Researcher: The target is a DUF2147 domain-containing protein from an unclassified Devosia, possibly just one domain of it.

Target sequence: MSGLNNWLRNAAGAVSAGMMLLAGVSHAAPAVVEGVWLTDAETELTIARCSAGYCGYITKIVVPDRLKKQYGAELETLDPASYTDVNNKNPQLKHRPIQGLQILTLRATGNPRYYEGEIYNPEDGNVYAGSVEVMHANAIRLKGCVLYVLCQDQEWERVGR

Starting minibinder: MENLSEKEKRILANGILQPLEYFRGFSIFGSGNPPVDLDEVAEILKKISVEELLEFKAEELGFDPEELEEKREEFEKYMERIRAEQ

Modeller: All structures here, and all judgments of whether binding rises, falls or holds steady, are computed rather than measured.

Researcher: The first round changes binder Phe29 to Leu. Its loop ring lies against target Ile61 through Pro64, Leu67 and Tyr83.

Modeller: Predicted binding is about the same, so the starting design remains the current lead. Leucine keeps target Ile61, Pro64 and Tyr83, which may be enough hydrophobic contact.

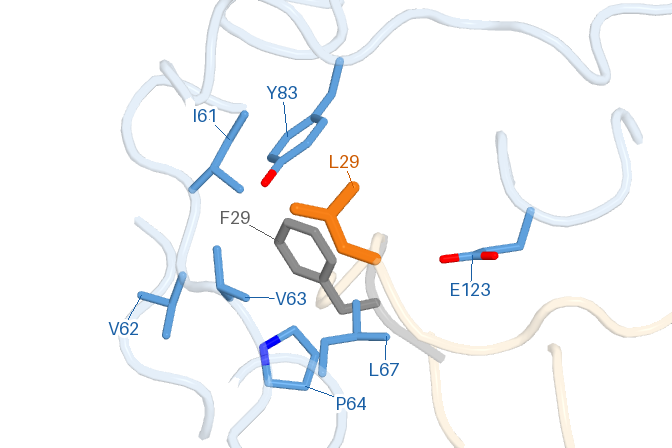
Binder Phe29 to Leu near target Ile61, Pro64 and Tyr83, with the old side chain gray, the new orange and target residues blue. Dashes in these pictures mark polar contacts in a single prediction; some don't hold up in repeat predictions, and the text doesn't count them.

Researcher: What about Phe23 to His? This ring, on the binder's first helix, meets target Ile119, Tyr128, Gly144 and Cys145.

Modeller: The variant is predicted to bind far more weakly, with no reliable placement on the target. A smaller, polar ring probably suits this largely nonpolar surface poorly.

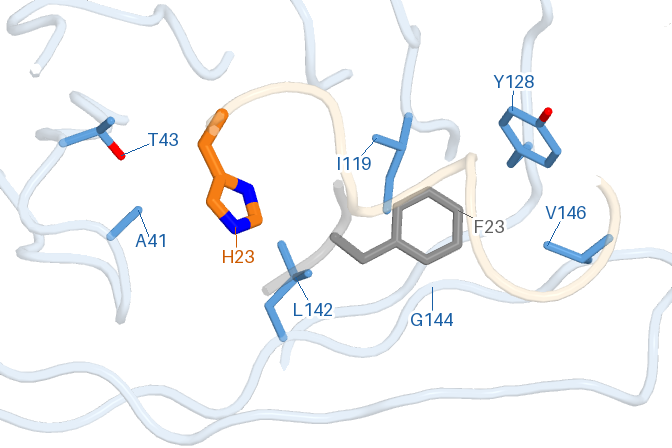
Phe23 to His, laid onto the earlier pose, near target Ile119, Tyr128 and Gly144.

Researcher: And Phe23 to Tyr, against those same target residues?

Modeller: Again it is predicted to bind much more weakly, and its position is uncertain. Tyrosine adds only a hydroxyl, so both results suggest that polar atoms are unwelcome here.

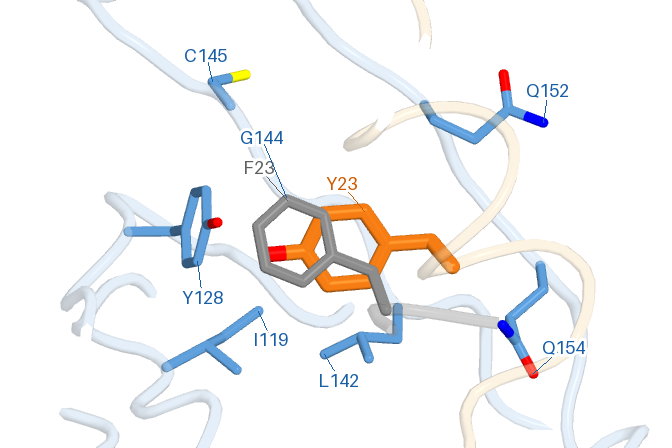
Phe23 to Tyr near target Ile119, Tyr128 and Gly144.

Researcher: Next is Glu74 to Leu, in the binder's fourth helix. The glutamate has no consistent target contact.

Modeller: Much weaker binding is predicted, without a trustworthy arrangement of the complex. The contacts don't explain why.

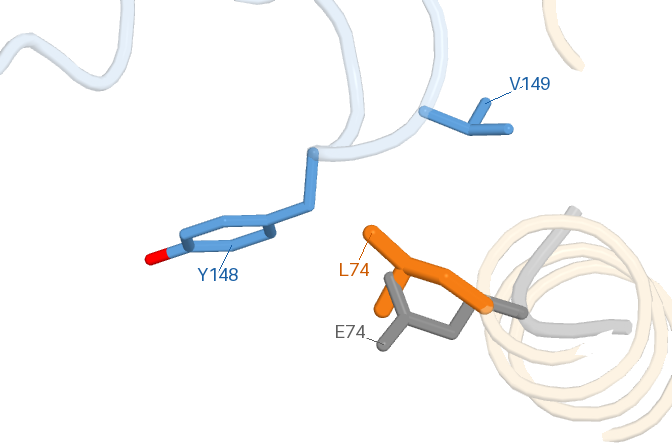
Glu74 to Leu near target Tyr148 and Val149.

Researcher: Binder Phe63 reaches from a loop to target Leu150. How does Phe63 to Ile fare?

Modeller: It is predicted to bind more weakly. Isoleucine makes no lasting target contact, and the binder shifts. The shorter, branched side chain may be unable to reach Leu150.

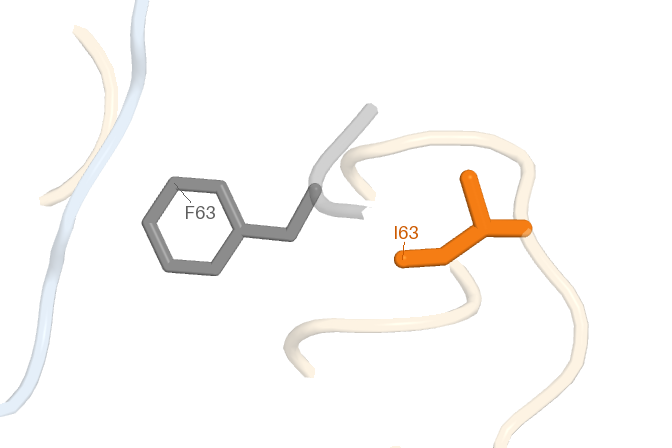
Phe63 to Ile, with the old binder laid onto the new pose and no target residue close enough to draw.

Researcher: Now Tyr22 to Met, in the binder's first helix. Tyrosine lies along target Tyr120, Asn121 and Pro122, hydrogen bonding to the Tyr120 backbone.

Modeller: This design is expected to bind more weakly. Methionine retains only target Asn121, probably because it offers neither a flat ring nor a hydroxyl.

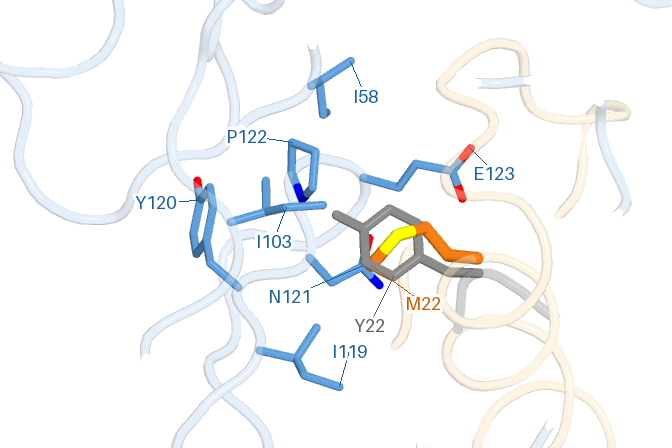
Tyr22 to Met near target Tyr120, Asn121 and Pro122.

Researcher: In the loop after that helix, Ser27 only grazes target Ala41 and Glu123. What follows from Ser27 to Gly?

Modeller: The prediction is weaker binding. Glycine brushes only Glu123, and binder Arg24 loses backbone hydrogen bonds to target Asp40 and Trp156. Extra loop flexibility could be responsible.

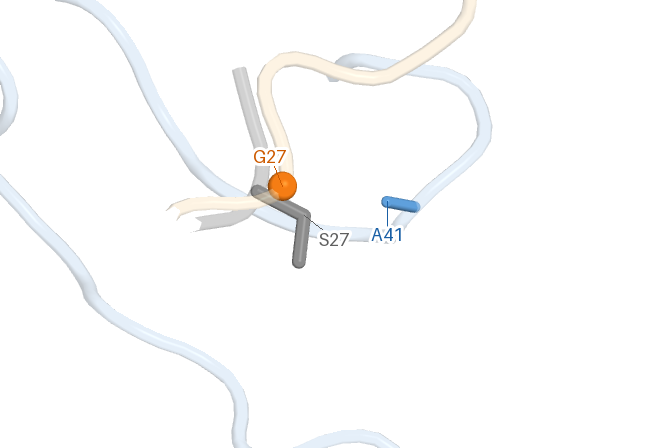
Ser27 to Gly near target Ala41.

Researcher: Then Phe26 to Tyr? This binder loop residue nestles among target Leu45, Ile103, Ile119, Leu142 and Trp156.

Modeller: It too is predicted to bind more weakly. Tyrosine gains a backbone hydrogen bond with target Thr43 but loses target Leu45. Such a greasy pocket likely accommodates a hydroxyl badly.

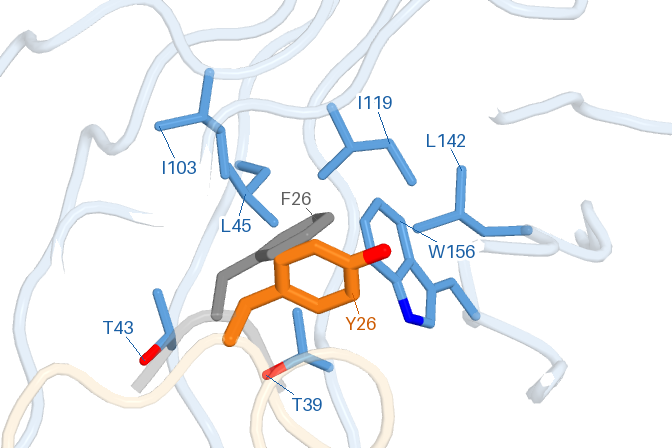
Phe26 to Tyr among target Thr43, Leu45, Ile103 and Trp156.

Researcher: The next substitution is Phe75 to Met, where the binder's fourth helix touches target Val149 and Leu150.

Modeller: This one is predicted to bind more tightly and becomes the current lead. Methionine keeps only Val149, while binder Arg24 gains target Gln152. A flexible side chain might let the binder settle better, though the contacts give no clear reason.

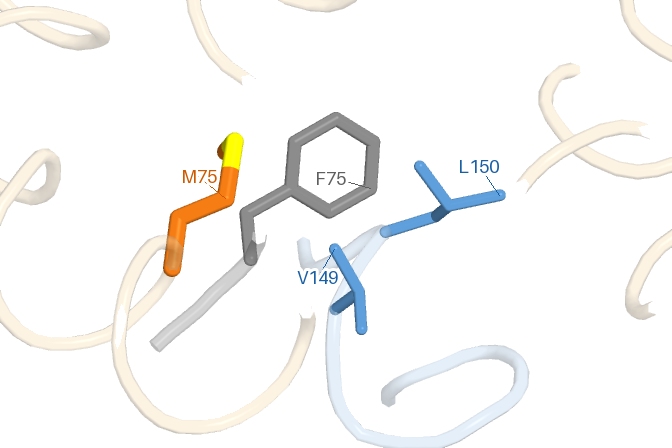
Phe75 to Met near target Val149 and Leu150.

Researcher: With Met75 in place, what about Lys57 to Leu? The lysine, in the binder's third helix, rests against target Leu150.

Modeller: The design is predicted to bind far more tightly, so the current lead now carries both substitutions. Leucine still meets Leu150, which binder Met75 now reaches too, and binder Ile16 and Leu20 gain target Leu147 and Val146 respectively. Replacing a charge with hydrocarbon plausibly helps bury this hydrophobic stretch.

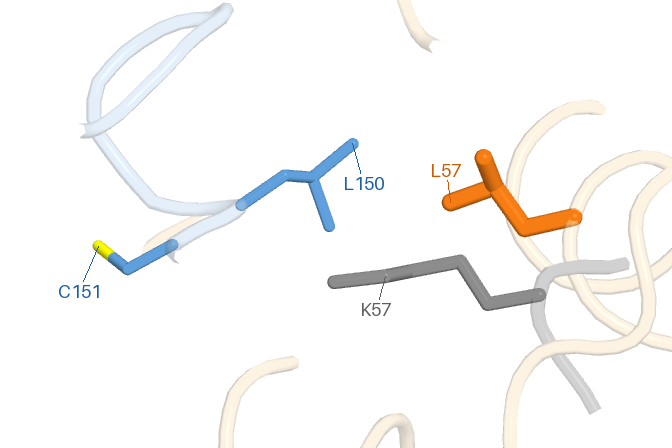
Lys57 to Leu near target Leu150 and Cys151.

Researcher: Consider Arg24 to Asn, at the end of the binder's first helix. Arginine forms a salt bridge with target Asp40, touches Gln152 and Gln154, and has a backbone hydrogen bond with Trp156.

Modeller: Against the current lead, it is predicted to bind more weakly. Asparagine hydrogen bonds to both glutamines, but that apparently cannot replace the salt bridge and the Trp156 bond.

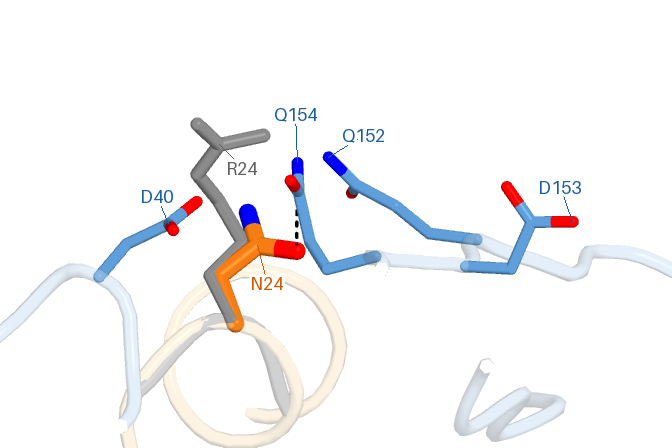
Arg24 to Asn near target Asp40, Gln152 and Gln154.

Researcher: On the same helix, Gln18 hydrogen bonds to target Asn121 and Glu123. What does Gln18 to Ser do?

Modeller: Predicted binding hardly changes, and the current lead stays. Serine holds no regular target contact, so those bonds seem dispensable, perhaps because water can satisfy the same groups.

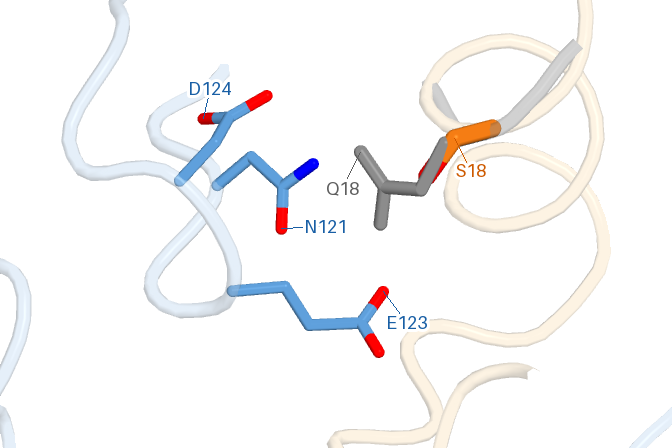
Gln18 to Ser near target Asn121, Glu123 and Asp124.

Researcher: And Ile28 to Ala? This binder loop residue leans on target Tyr83 and Ile98.

Modeller: The variant is predicted to bind more weakly. Alanine only skims target Ile58 and Ile98, and is probably too small to fill the space.

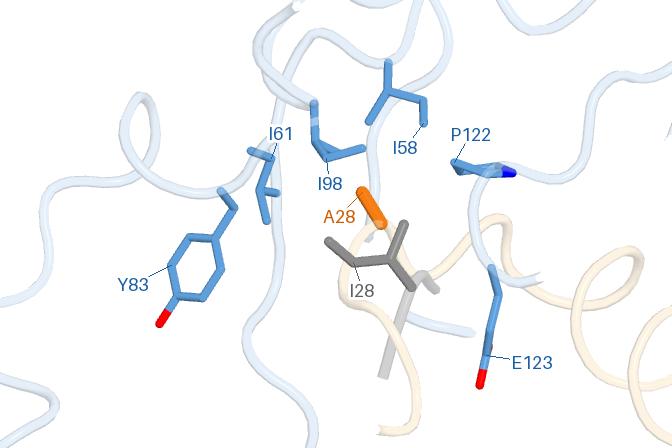
Ile28 to Ala near target Ile58, Tyr83 and Ile98.

Researcher: Back at the binder residue paired with target Asp40, what about Arg24 to Pro?

Modeller: It is expected to bind far more weakly. Proline makes just glancing contact with target Leu142, and binder Tyr22 loses target Tyr120 and Asn121. Like asparagine it lacks the charge, but it also lacks a backbone NH and may distort the helix end.

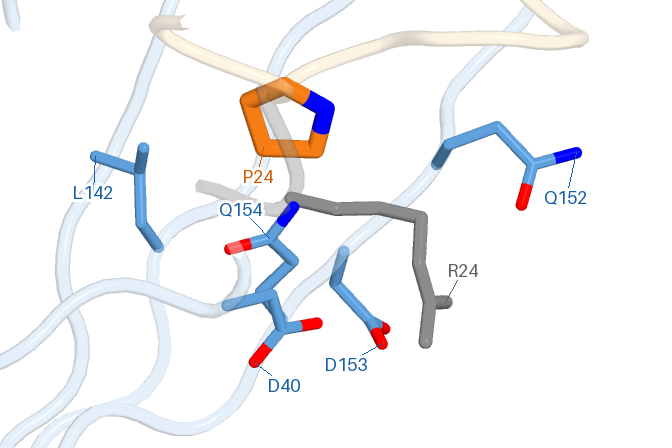
Arg24 to Pro near target Asp40, Leu142 and Gln154.

Researcher: Leu38, in the binder's second helix, contacts target Asn126 and Tyr128. How about Leu38 to Phe?

Modeller: Binding is predicted to be weaker. The ring keeps only Asn126, and binder Val36 loses its backbone hydrogen bond to that residue. The added bulk may displace the neighbouring loop.

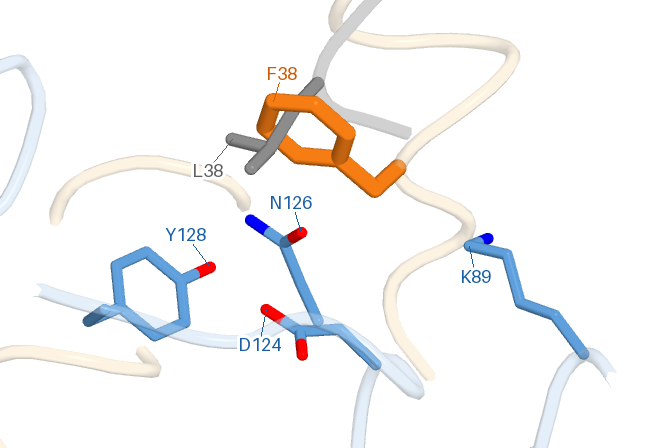
Leu38 to Phe near target Asn126 and Tyr128.

Researcher: Next, Leu20 to Thr, in the binder's first helix. Leucine covers target Val146, Cys151 and Gln152.

Modeller: That design is predicted to bind much more weakly. Only the Gln152 contact survives. Short, polar threonine likely leaves the nonpolar patch uncovered, and it also favors helices less.

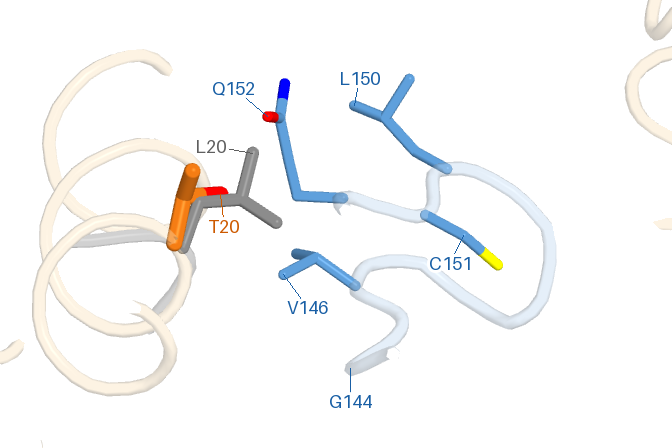
Leu20 to Thr near target Val146, Cys151 and Gln152.

Researcher: What of Phe29 to Tyr? The binder's ring currently touches target Ile61, Val63, Pro64, Leu67 and Tyr83.

Modeller: It is predicted to bind more weakly, although tyrosine keeps those contacts and hydrogen bonds to the backbone of target Leu78. Since leucine was tolerated earlier, the cost may come from burying or making room for the hydroxyl.

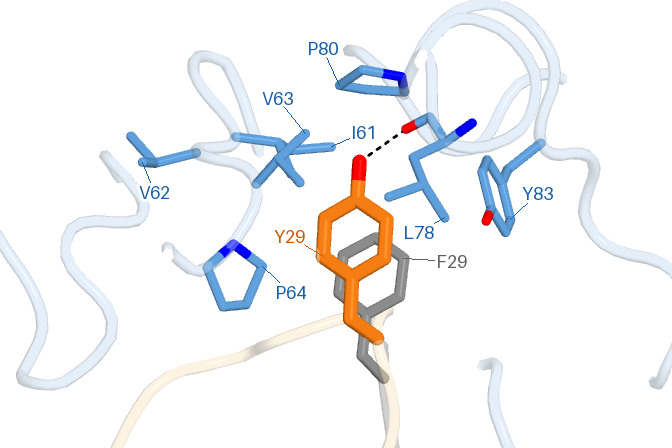
Phe29 to Tyr near target Ile61, Pro64, Leu78 and Tyr83.

Researcher: And Pro19 to Ala? This proline, within the binder's first helix, sits against target Tyr128 and Val146.

Modeller: Far weaker binding is predicted. Alanine touches the same residues, but binder Tyr22 loses target Tyr120 and binder Leu20 loses target Cys151. Proline may shape the helix so that its neighbours fit.

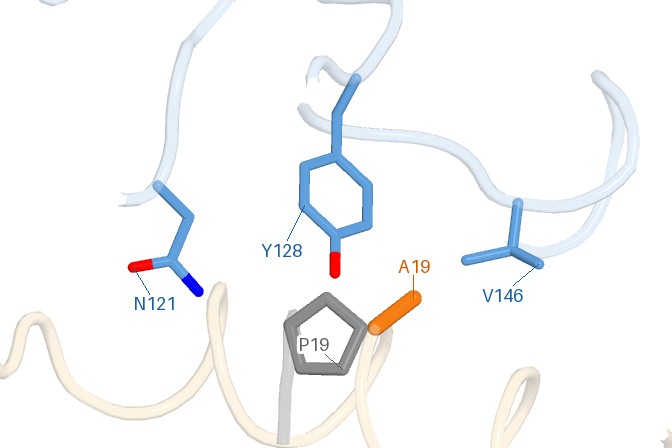
Pro19 to Ala near target Tyr128 and Val146.

Researcher: Which design comes out best overall?

Modeller: The one carrying Phe75 to Met and Lys57 to Leu. It is predicted to bind far more tightly than the start, with a confidently modelled interface.

Final sequence: MENLSEKEKRILANGILQPLEYFRGFSIFGSGNPPVDLDEVAEILKKISVEELLEFLAEELGFDPEELEEKREEMEKYMERIRAEQ

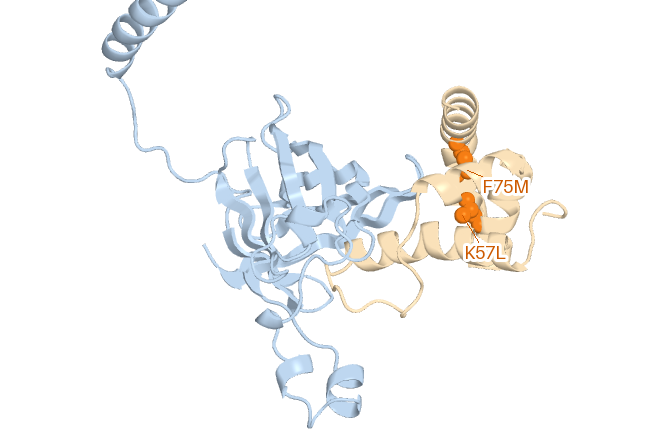
The final complex, with the target pale blue, the binder pale orange and the changed side chains as orange spheres.

Researcher: So what does this target want from a binder?

Modeller: The predictions favor a largely hydrophobic interface carried by the binder's first helix and the following loop. That means Pro19 and Leu20 against target Val146, Phe23 and Phe26 around target Ile119, and Ile28 with Phe29 or Leu29 beside target Tyr83. Binder Tyr22 supplies a ring and a hydrogen bond at target Tyr120, and Arg24 a positive charge for target Asp40, while Gln18 appears optional. Around target Val149 and Leu150, the predictions prefer binder Leu57, Met75 and Phe63.

They disfavor polar rings at binder positions 23, 26 and 29, smaller side chains at 19, 20 and 28, proline at 24, glycine at 27 and phenylalanine at 38. Leucine at 74 also fares badly, so added hydrophobicity is favored only at particular sites.